# Nanobody replacements against Pseudomonas BamE

The target is an outer membrane protein assembly factor BamE domain-containing protein from Pseudomonas.

Target sequence: MYKKTLAVVALAAVAAGCSSVKENVDTAKDRIEYREQPLVRDVKTGMTKEQVLQIGGTPSTQYTRKVKPGSCNNYVLNRDGKEQVFSVGFDSAGRVDSKGFETCESADHY

Starting nanobody, numbered sequentially along the chain: QVQLQESGGGLVQAGGSLRLSCAASGSISSFELFDWDRQAPGKQRELVATILSGDITFYADSVKGRFTISRDNAKNTVYLQMNSLKPEDTAVYYCNAEEQRGRIFVADYWGQGTQVTVSS

In silico complex, binder last:
């Protein structure tokens, strides 16, 4: 029978210096920390801009994508006075194609 | 395209245990992240647990120490072991798979949910 080790031990891949693994871990922590924020909780791929407006209200800025097609909304989430950048991307048909913990400008790449 | 199907829900006494399963169909090799969420009657859906590639896990504070998320890549299945169940854990439990690029999620897939009822 294998002895179960703590999840920290299973993070041996992080010790290999992979930046994508670290990014995934940090993002999962932010998802849990901000999990009750409506934009984090309720926005799903395929939603309309109107549905996202009902979920998160007026965005801080609206961004017309320059690299990918479509548009993107920037938001600032606030949890107990801590601010966190968040964005919701839309395809050319106005349907959610992405969301996450970075600005629209930073996320506008293939 | 991935289809997800939850199973293993049911009625259990407080203090009891259940194991939920989320069977995936189609290709899941590109997904780095799976979640369990739950929604109780009259409440908003909440994230319960997350598992990444390499079996890195995260839990909501309300379930930490009682619930364990795991995956079996050979069976294309994600599990939620729920121990020391409380009436407050009563909810429909949903499995979710997400495609991530850096700090951005670009696709998400949801199961239809499985009911867990914890009686006092």
């Amino acid at each position: 029978m294998y002895k179960k080790t703590l999840a920290v031990v299973a993070l041996a891949a992080v010790a290999a210096g992979c930046s994508s693994v670290k990014e995934n871990v940090d993002t999962a922590k932010d998802r849990i920390e901000y999990r009750e924020q409506p934009l984090v909780r309720d926005v799903k791929t395929g939603m309309t801009k109107e549905q996202v407006l009902q979920i998160g209200g007026t965005p801080s800025t609206q961004y017309t994508r320059k690299v990918k097609p479509g548009s993107c909304n920037n938001y600032v989430l606030n949890r107990d006075g801590k601010e966190q950048v968040f964005s919701v991307g839309f395809d050319s048909a106005g349907r959610v194609d992405s969301k996450g913990f970075e600005t629209c400008e930073s996320a506008d790449h293939y | 395209q991935v289809q997800l199907q939850e199973s293993g829900g049911g009625l259990v006494q407080a203090g009891g245990s259940l194991r939920l399963s989320c069977a995936a169909s189609g290709s899941i090799s590109s997904f780095e992240l799976f979640d369990w969420d739950r929604q109780a009657p009259g409440k908003q859906r909440e994230l319960v647990a997350t598992i990444l590639s390499g079996d890195i896990t995260f839990y909501a504070d309300s379930v930490k120490g009682r619930f364990t998320i795991s995956r079996d890549n050979a069976k294309n299945t994600v599990y939620l072991q729920m121990n020391s169940l409380k009436p407050e854990d009563t909810a429909v439990y949903y499995c979710n798979a997400e495609e991530q690029r850096g700090r951005i999620f670009v696709a998400d897939y949801w199961g239809q949910g499985t009911q867990v009822t914890v009686s006092s």

All structures and binding effects here are computed predictions, not measurements.

## I104M

According to the structural model, I104M increases binding to the target. This CDR3 side chain lies against the target strand from Ser98 to Gly100, and against Glu102 and Ala107. Methionine keeps the same partners as isoleucine, while the binder's neighbouring Arg103 gains packing and a backbone hydrogen bond with target Glu102. A flexible, unbranched side chain may let the loop settle more closely along the strand. This mutant becomes the template, the design on which further replacements are made.

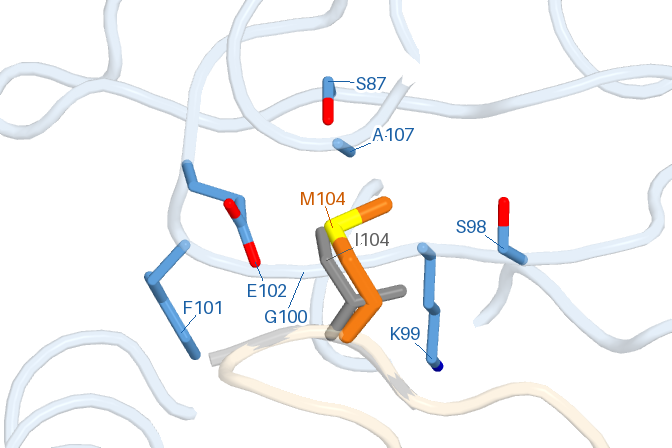
I104M beside target Ser98 to Glu102 and Ala107, with the old side chain gray, the new one orange and target residues blue. Dashes in these pictures mark polar contacts in a single prediction; the text goes by what most predictions agree on, which may be fewer bonds.

## Y59S and R103A

The Y59S/R103A mutant is predicted to lose much of its affinity. Tyr59 in CDR2 only grazes target Ile32, and serine makes no lasting contact. Arg103 in CDR3 forms a salt bridge with target Asp30, hydrogen-bonds to the helix at Asp26 and Thr27, and pairs with the backbone of target Phe101. Alanine retains only packing on target Glu102. Removing the arginine is the likelier cause, although the replacements are not tested apart. Neither is kept.

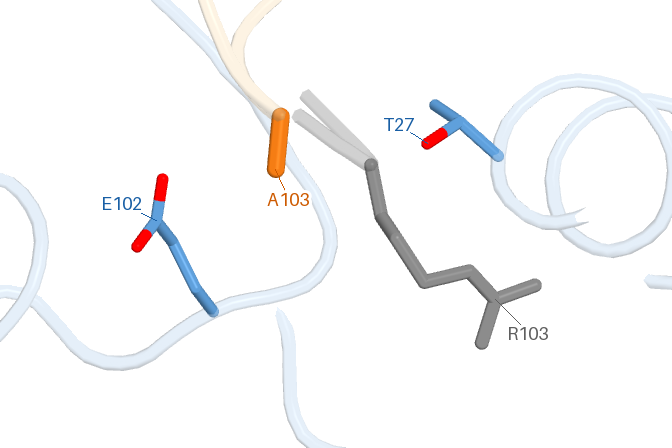
R103A with target Thr27 and Glu102, the old binder overlaid on the new pose.

## F105I

My read on the prediction for F105I is probably no real difference in affinity. Phe105 in CDR3 packs against Thr27 and Arg31 of the target helix. Isoleucine gives up that packing but preserves the backbone hydrogen bond to target Lys99, and the binder's Gln100 picks up a hydrogen bond to Thr27. The ring appears dispensable here. The template stays as it is.

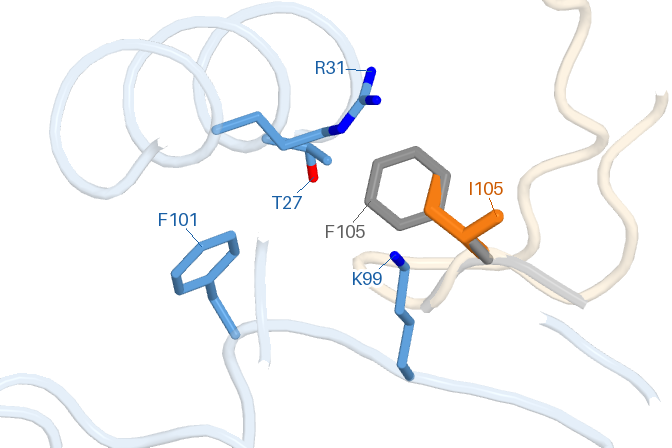
F105I among target Thr27, Arg31, Lys99 and Phe101.

## Q100N

Mutant Q100N, modelled against the target, shows a large loss in affinity. Gln100 in CDR3 hydrogen-bonds to target Asn24 and rests on Thr27. Asparagine, a methylene shorter, loses the bond and scarcely reaches Thr27. The pose shifts, and the binder's framework loses contacts with target Arg41. The shorter polar side chain probably fills this part of the helix face poorly, and it is dropped.

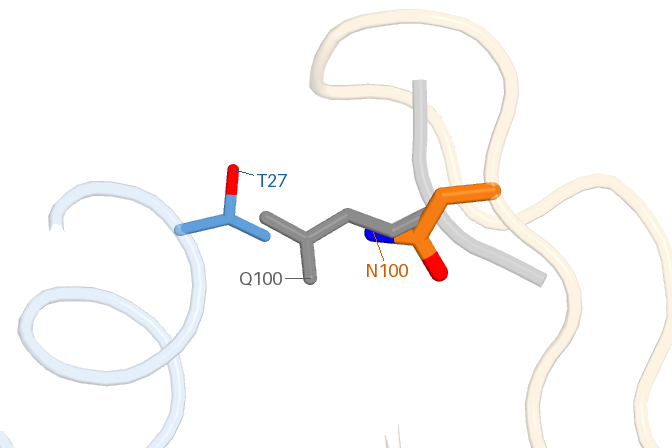
Q100N near target Thr27, the old binder overlaid on the new pose.

## D35S and G102F

Predicted binding with D35S and G102F worsens sharply. In CDR1, serine removes the salt bridge from Asp35 to target Arg31. In CDR3, phenylalanine packs on target Tyr110, where glycine only brushed Glu23 and Glu102. Framework contacts with target Arg41 and Ile32 also disappear. Losing a charge partner for Arg31 is a plausible cause, but the added bulk could contribute too. Both are discarded.

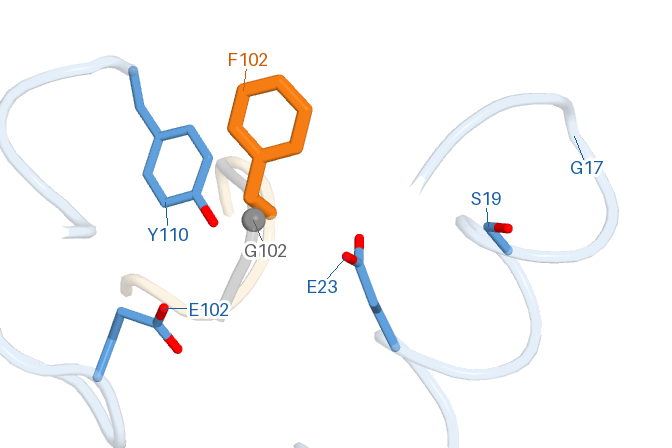
G102F with target Ser19, Glu23, Glu102 and Tyr110.

## E98I

Relative to the template, E98I probably binds the same in the model. Glu98 in CDR3 also forms a salt bridge with target Arg31, which isoleucine hardly touches. The binder's Thr50 gains a hydrogen bond to that arginine and Asp35 remains, which may explain the tolerance. The template keeps Glu98.

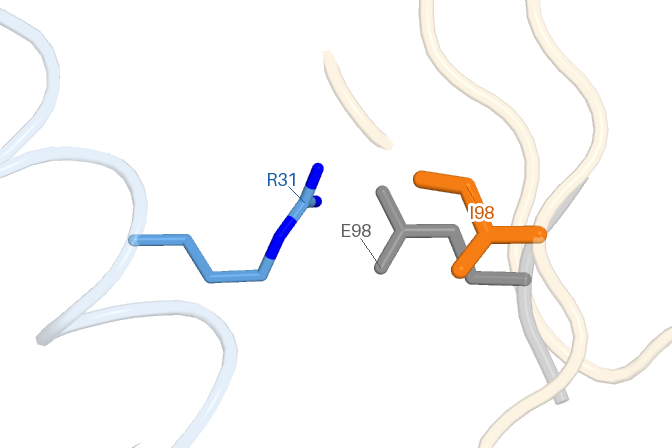
E98I beside target Arg31.

## S29Q and T50F

According to the structural model, S29Q with T50F greatly decreases binding. Position 29 in CDR1 makes no lasting target contact with either side chain. In CDR2, Phe50 packs on target Ala28 and Ile32, where threonine made only glancing contact with the helix. However, the binder's Leu52 and Phe58 both lose Ala28, suggesting that the ring crowds out its neighbours. The pair is not kept.

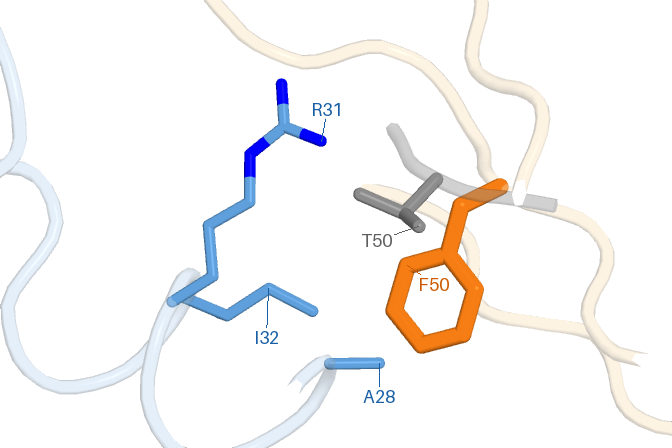
T50F against target Ala28, Arg31 and Ile32.

## Q100L and F105I

The Q100L/F105I mutant gains predicted affinity. Leu100 trades glutamine's hydrogen bond to target Asn24 for packing on Asn24, and still covers Thr27. Ile105 packs on target Arg31 and Lys99 and keeps its backbone bond to Lys99. Since F105I alone was neutral, the gain probably comes from the leucine or from the two CDR3 replacements fitting together. A hydrogen bond from position 100 is evidently not required. Both enter the template.

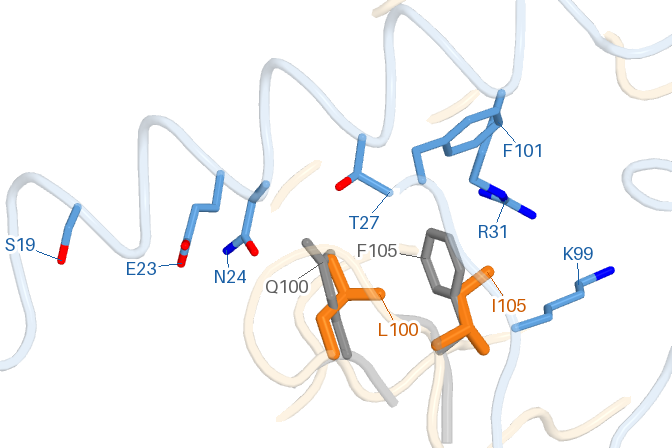
Q100L and F105I with target Asn24, Thr27, Arg31 and Lys99.

## G54N and T57A

For G54N with T57A, my read of the model is probably a gain in affinity. Neither CDR2 position had a lasting target contact; afterwards Asn54 just brushes target Val21 and Ala57 still has none. Elsewhere, the binder's Glu46 gains a salt bridge to target Arg35, and Thr50 packs on target Ala28 and Ile32. Direct contacts do not explain the result, so the loop may simply sit differently. Both are carried forward.

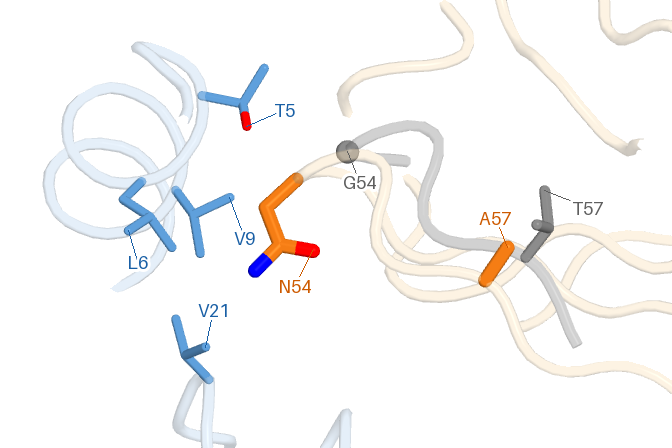
G54N and T57A with target Thr5, Leu6, Val9 and Val21.

## S30N and E32N

Mutant S30N/E32N shows no real change in computed affinity. Position 30 in CDR1 stays clear of the target, while position 32 swaps packing on target Asn24 for a hydrogen bond to Ser19. This looks like an even exchange at the interface edge, and the template is unchanged.

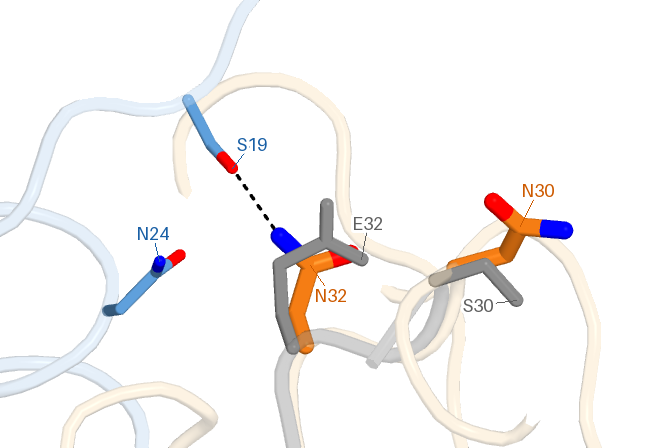
S30N and E32N with target Ser19 and Asn24.

## T50I and G102V

Predicted binding with T50I and G102V holds. Ile50 keeps threonine's packing on target Ala28 and Ile32 and adds Arg31. Val102 packs on target Glu102 but lacks glycine's backbone hydrogen bond to target Cys18, and the binder's Glu46 loses its salt bridge. Modest branched side chains seem to fit at both sites, with no net benefit, so neither is adopted.

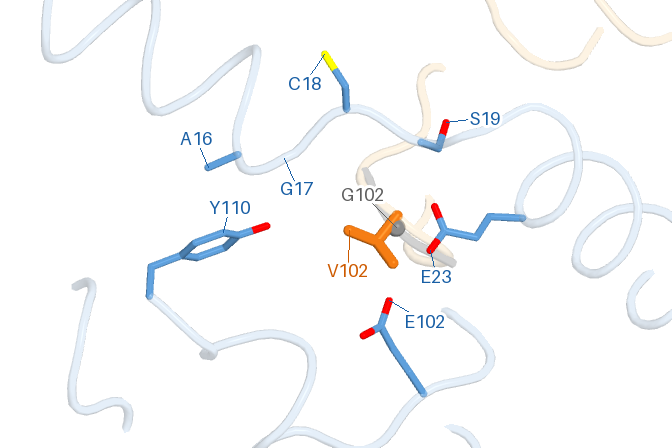
G102V with target Cys18, Ser19, Glu23, Glu102 and Tyr110.

## T50W and N96Y

Compared with the template, T50W with N96Y probably binds far worse, as modelled. Trp50 touches the same target residues as threonine, Ala28 and Ile32. At the base of CDR3, position 96 moves from grazing target Arg31 to grazing Arg35. The pose shifts and the framework loses contacts with target Arg41. Together with the Phe50 mutant, this suggests too little room for an aromatic ring, though both mutants carry another replacement. The pair is dropped.

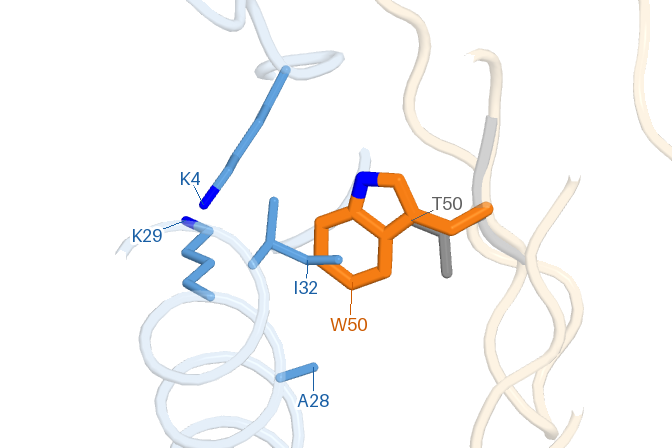
T50W with target Ala28, Lys29 and Ile32, the old binder overlaid on the new pose.

## S53K

The structural model indicates that S53K leaves binding essentially unaffected. Neither serine nor lysine at this CDR2 position holds a contact with the target, so the added charge presumably stays in solvent. Ser53 is retained.

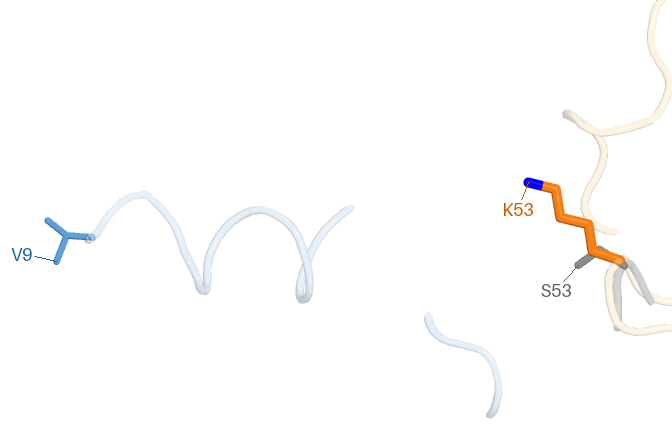
S53K with target Val9.

## N54M and R103H

The N54M/R103H mutant is expected to keep its affinity. Met54, like asparagine, only skims target Val21. His103 loses the salt bridge to target Asp30 but hydrogen-bonds to Asp26 and preserves the backbone bonds with target Phe101 and Glu102, which the Ala103 mutant lost. A sizeable polar side chain that supports this pairing may matter more than the charge. The template is unchanged.

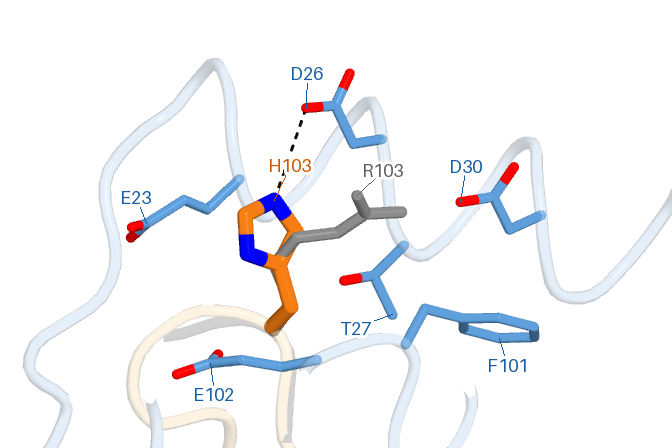
R103H among target Glu23, Asp26, Asp30, Phe101 and Glu102.

## F58I and L100Y

I read the prediction for F58I with L100Y as probably a loss in affinity. In CDR2, Ile58 keeps target Ala28 and Lys29 but exchanges Val25 for Ile32. Tyr100 keeps target Thr27 and loses Asn24, and the binder's Arg103 loses its backbone pairing with target Phe101. Poorer coverage of the early helix, or a disturbed CDR3, could be responsible. Neither replacement is kept.

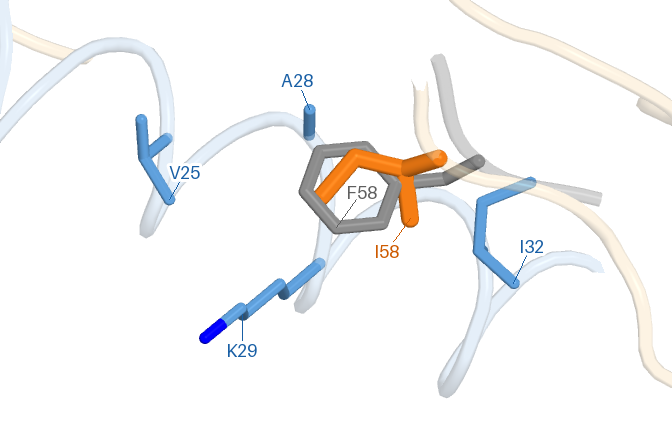
F58I against target Val25, Ala28, Lys29 and Ile32.

## L33N and L100P

Mutant L33N/L100P, modelled against the target, shows a loss in affinity. Leu33 in CDR1 packs on target Arg31, whereas asparagine only grazes Asn24. Pro100 retains target Asn24 but loses Thr27. New backbone bonds from CDR3 to target Ser19 apparently do not make up for the lost packing on the helix. Both leucines stay.

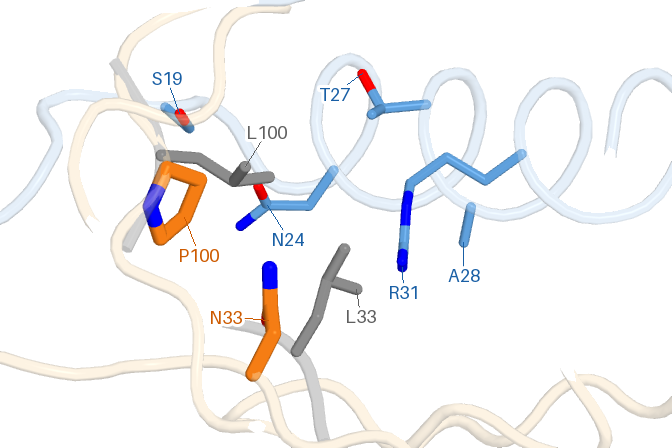
L33N and L100P with target Ser19, Asn24, Thr27 and Arg31.

## I105F

Predicted binding with I105F worsens. The restored phenylalanine keeps isoleucine's contacts and adds target Thr27 and Phe101, yet the binder loses the Glu46 salt bridge to target Arg35, Thr50's packing on target Ala28 and Asp108's bond to the backbone of target Thr45. The two side chains were interchangeable in the earlier template, so the preference depends on context, perhaps on sharing Thr27 with the binder's Leu100. Ile105 stays.

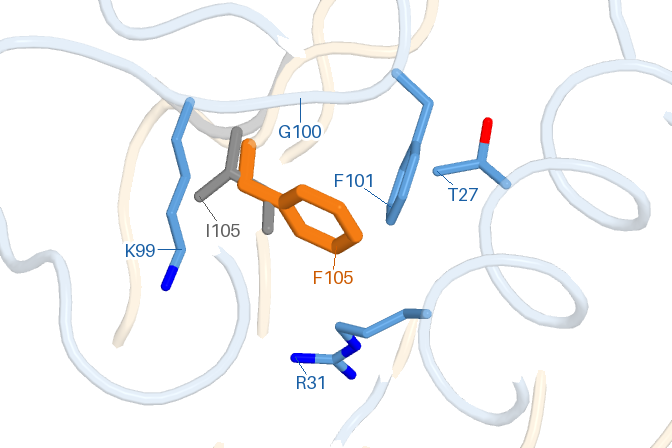
I105F among target Thr27, Arg31, Lys99, Gly100 and Phe101.

## What the target wants from a binder

The best design carries G54N, T57A, Q100L, I104M and F105I. It is predicted to bind far better than the starting nanobody, with a confidently modelled interface.

Final sequence: QVQLQESGGGLVQAGGSLRLSCAASGSISSFELFDWDRQAPGKQRELVATILSNDIAFYADSVKGRFTISRDNAKNTVYLQMNSLKPEDTAVYYCNAEELRGRMIVADYWGQGTQVTVSS

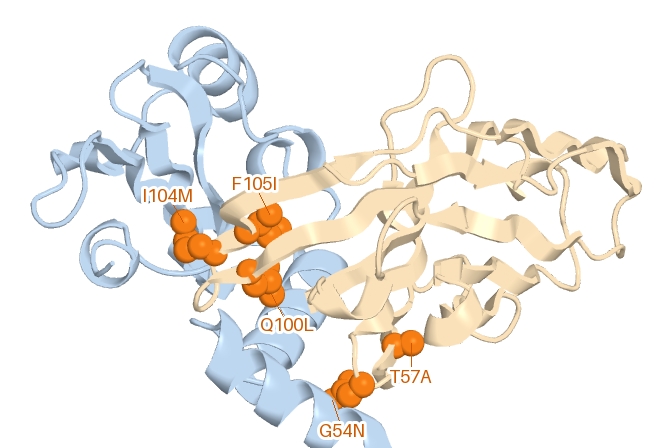
The final complex, with the target pale blue, the binder pale orange and side chains that differ from the start as orange spheres.

The predictions favor a CDR3 that engages both the target helix from Glu23 to Ile32 and the stretch from Ser98 to Glu102. On the binder, that means leucine at 100, flexible methionine at 104 and, in this setting, isoleucine at 105. Arginine or histidine at 103 preserves the backbone pairing alongside them.

Along the helix, the favored binder keeps hydrophobic Leu33, Leu47, Leu52 and Phe58, with threonine or isoleucine at 50. Its Asp35 is worth keeping opposite target Arg31, whereas Glu98 is replaceable. Asn54 and Ala57 help as a pair for reasons that remain unclear, and positions 30, 32 and 53 tolerate the changes tried. Framework contacts with target Arg41 deserve watching, since they vanish in most of the largest predicted losses.

The predictions argue against asparagine at binder position 100 and, in the final context, phenylalanine at 105. Less certainly, because the evidence comes from paired replacements, they disfavor aromatic rings at 50, tyrosine or proline at 100, and cutting back Asp35 or Arg103 to a small side chain.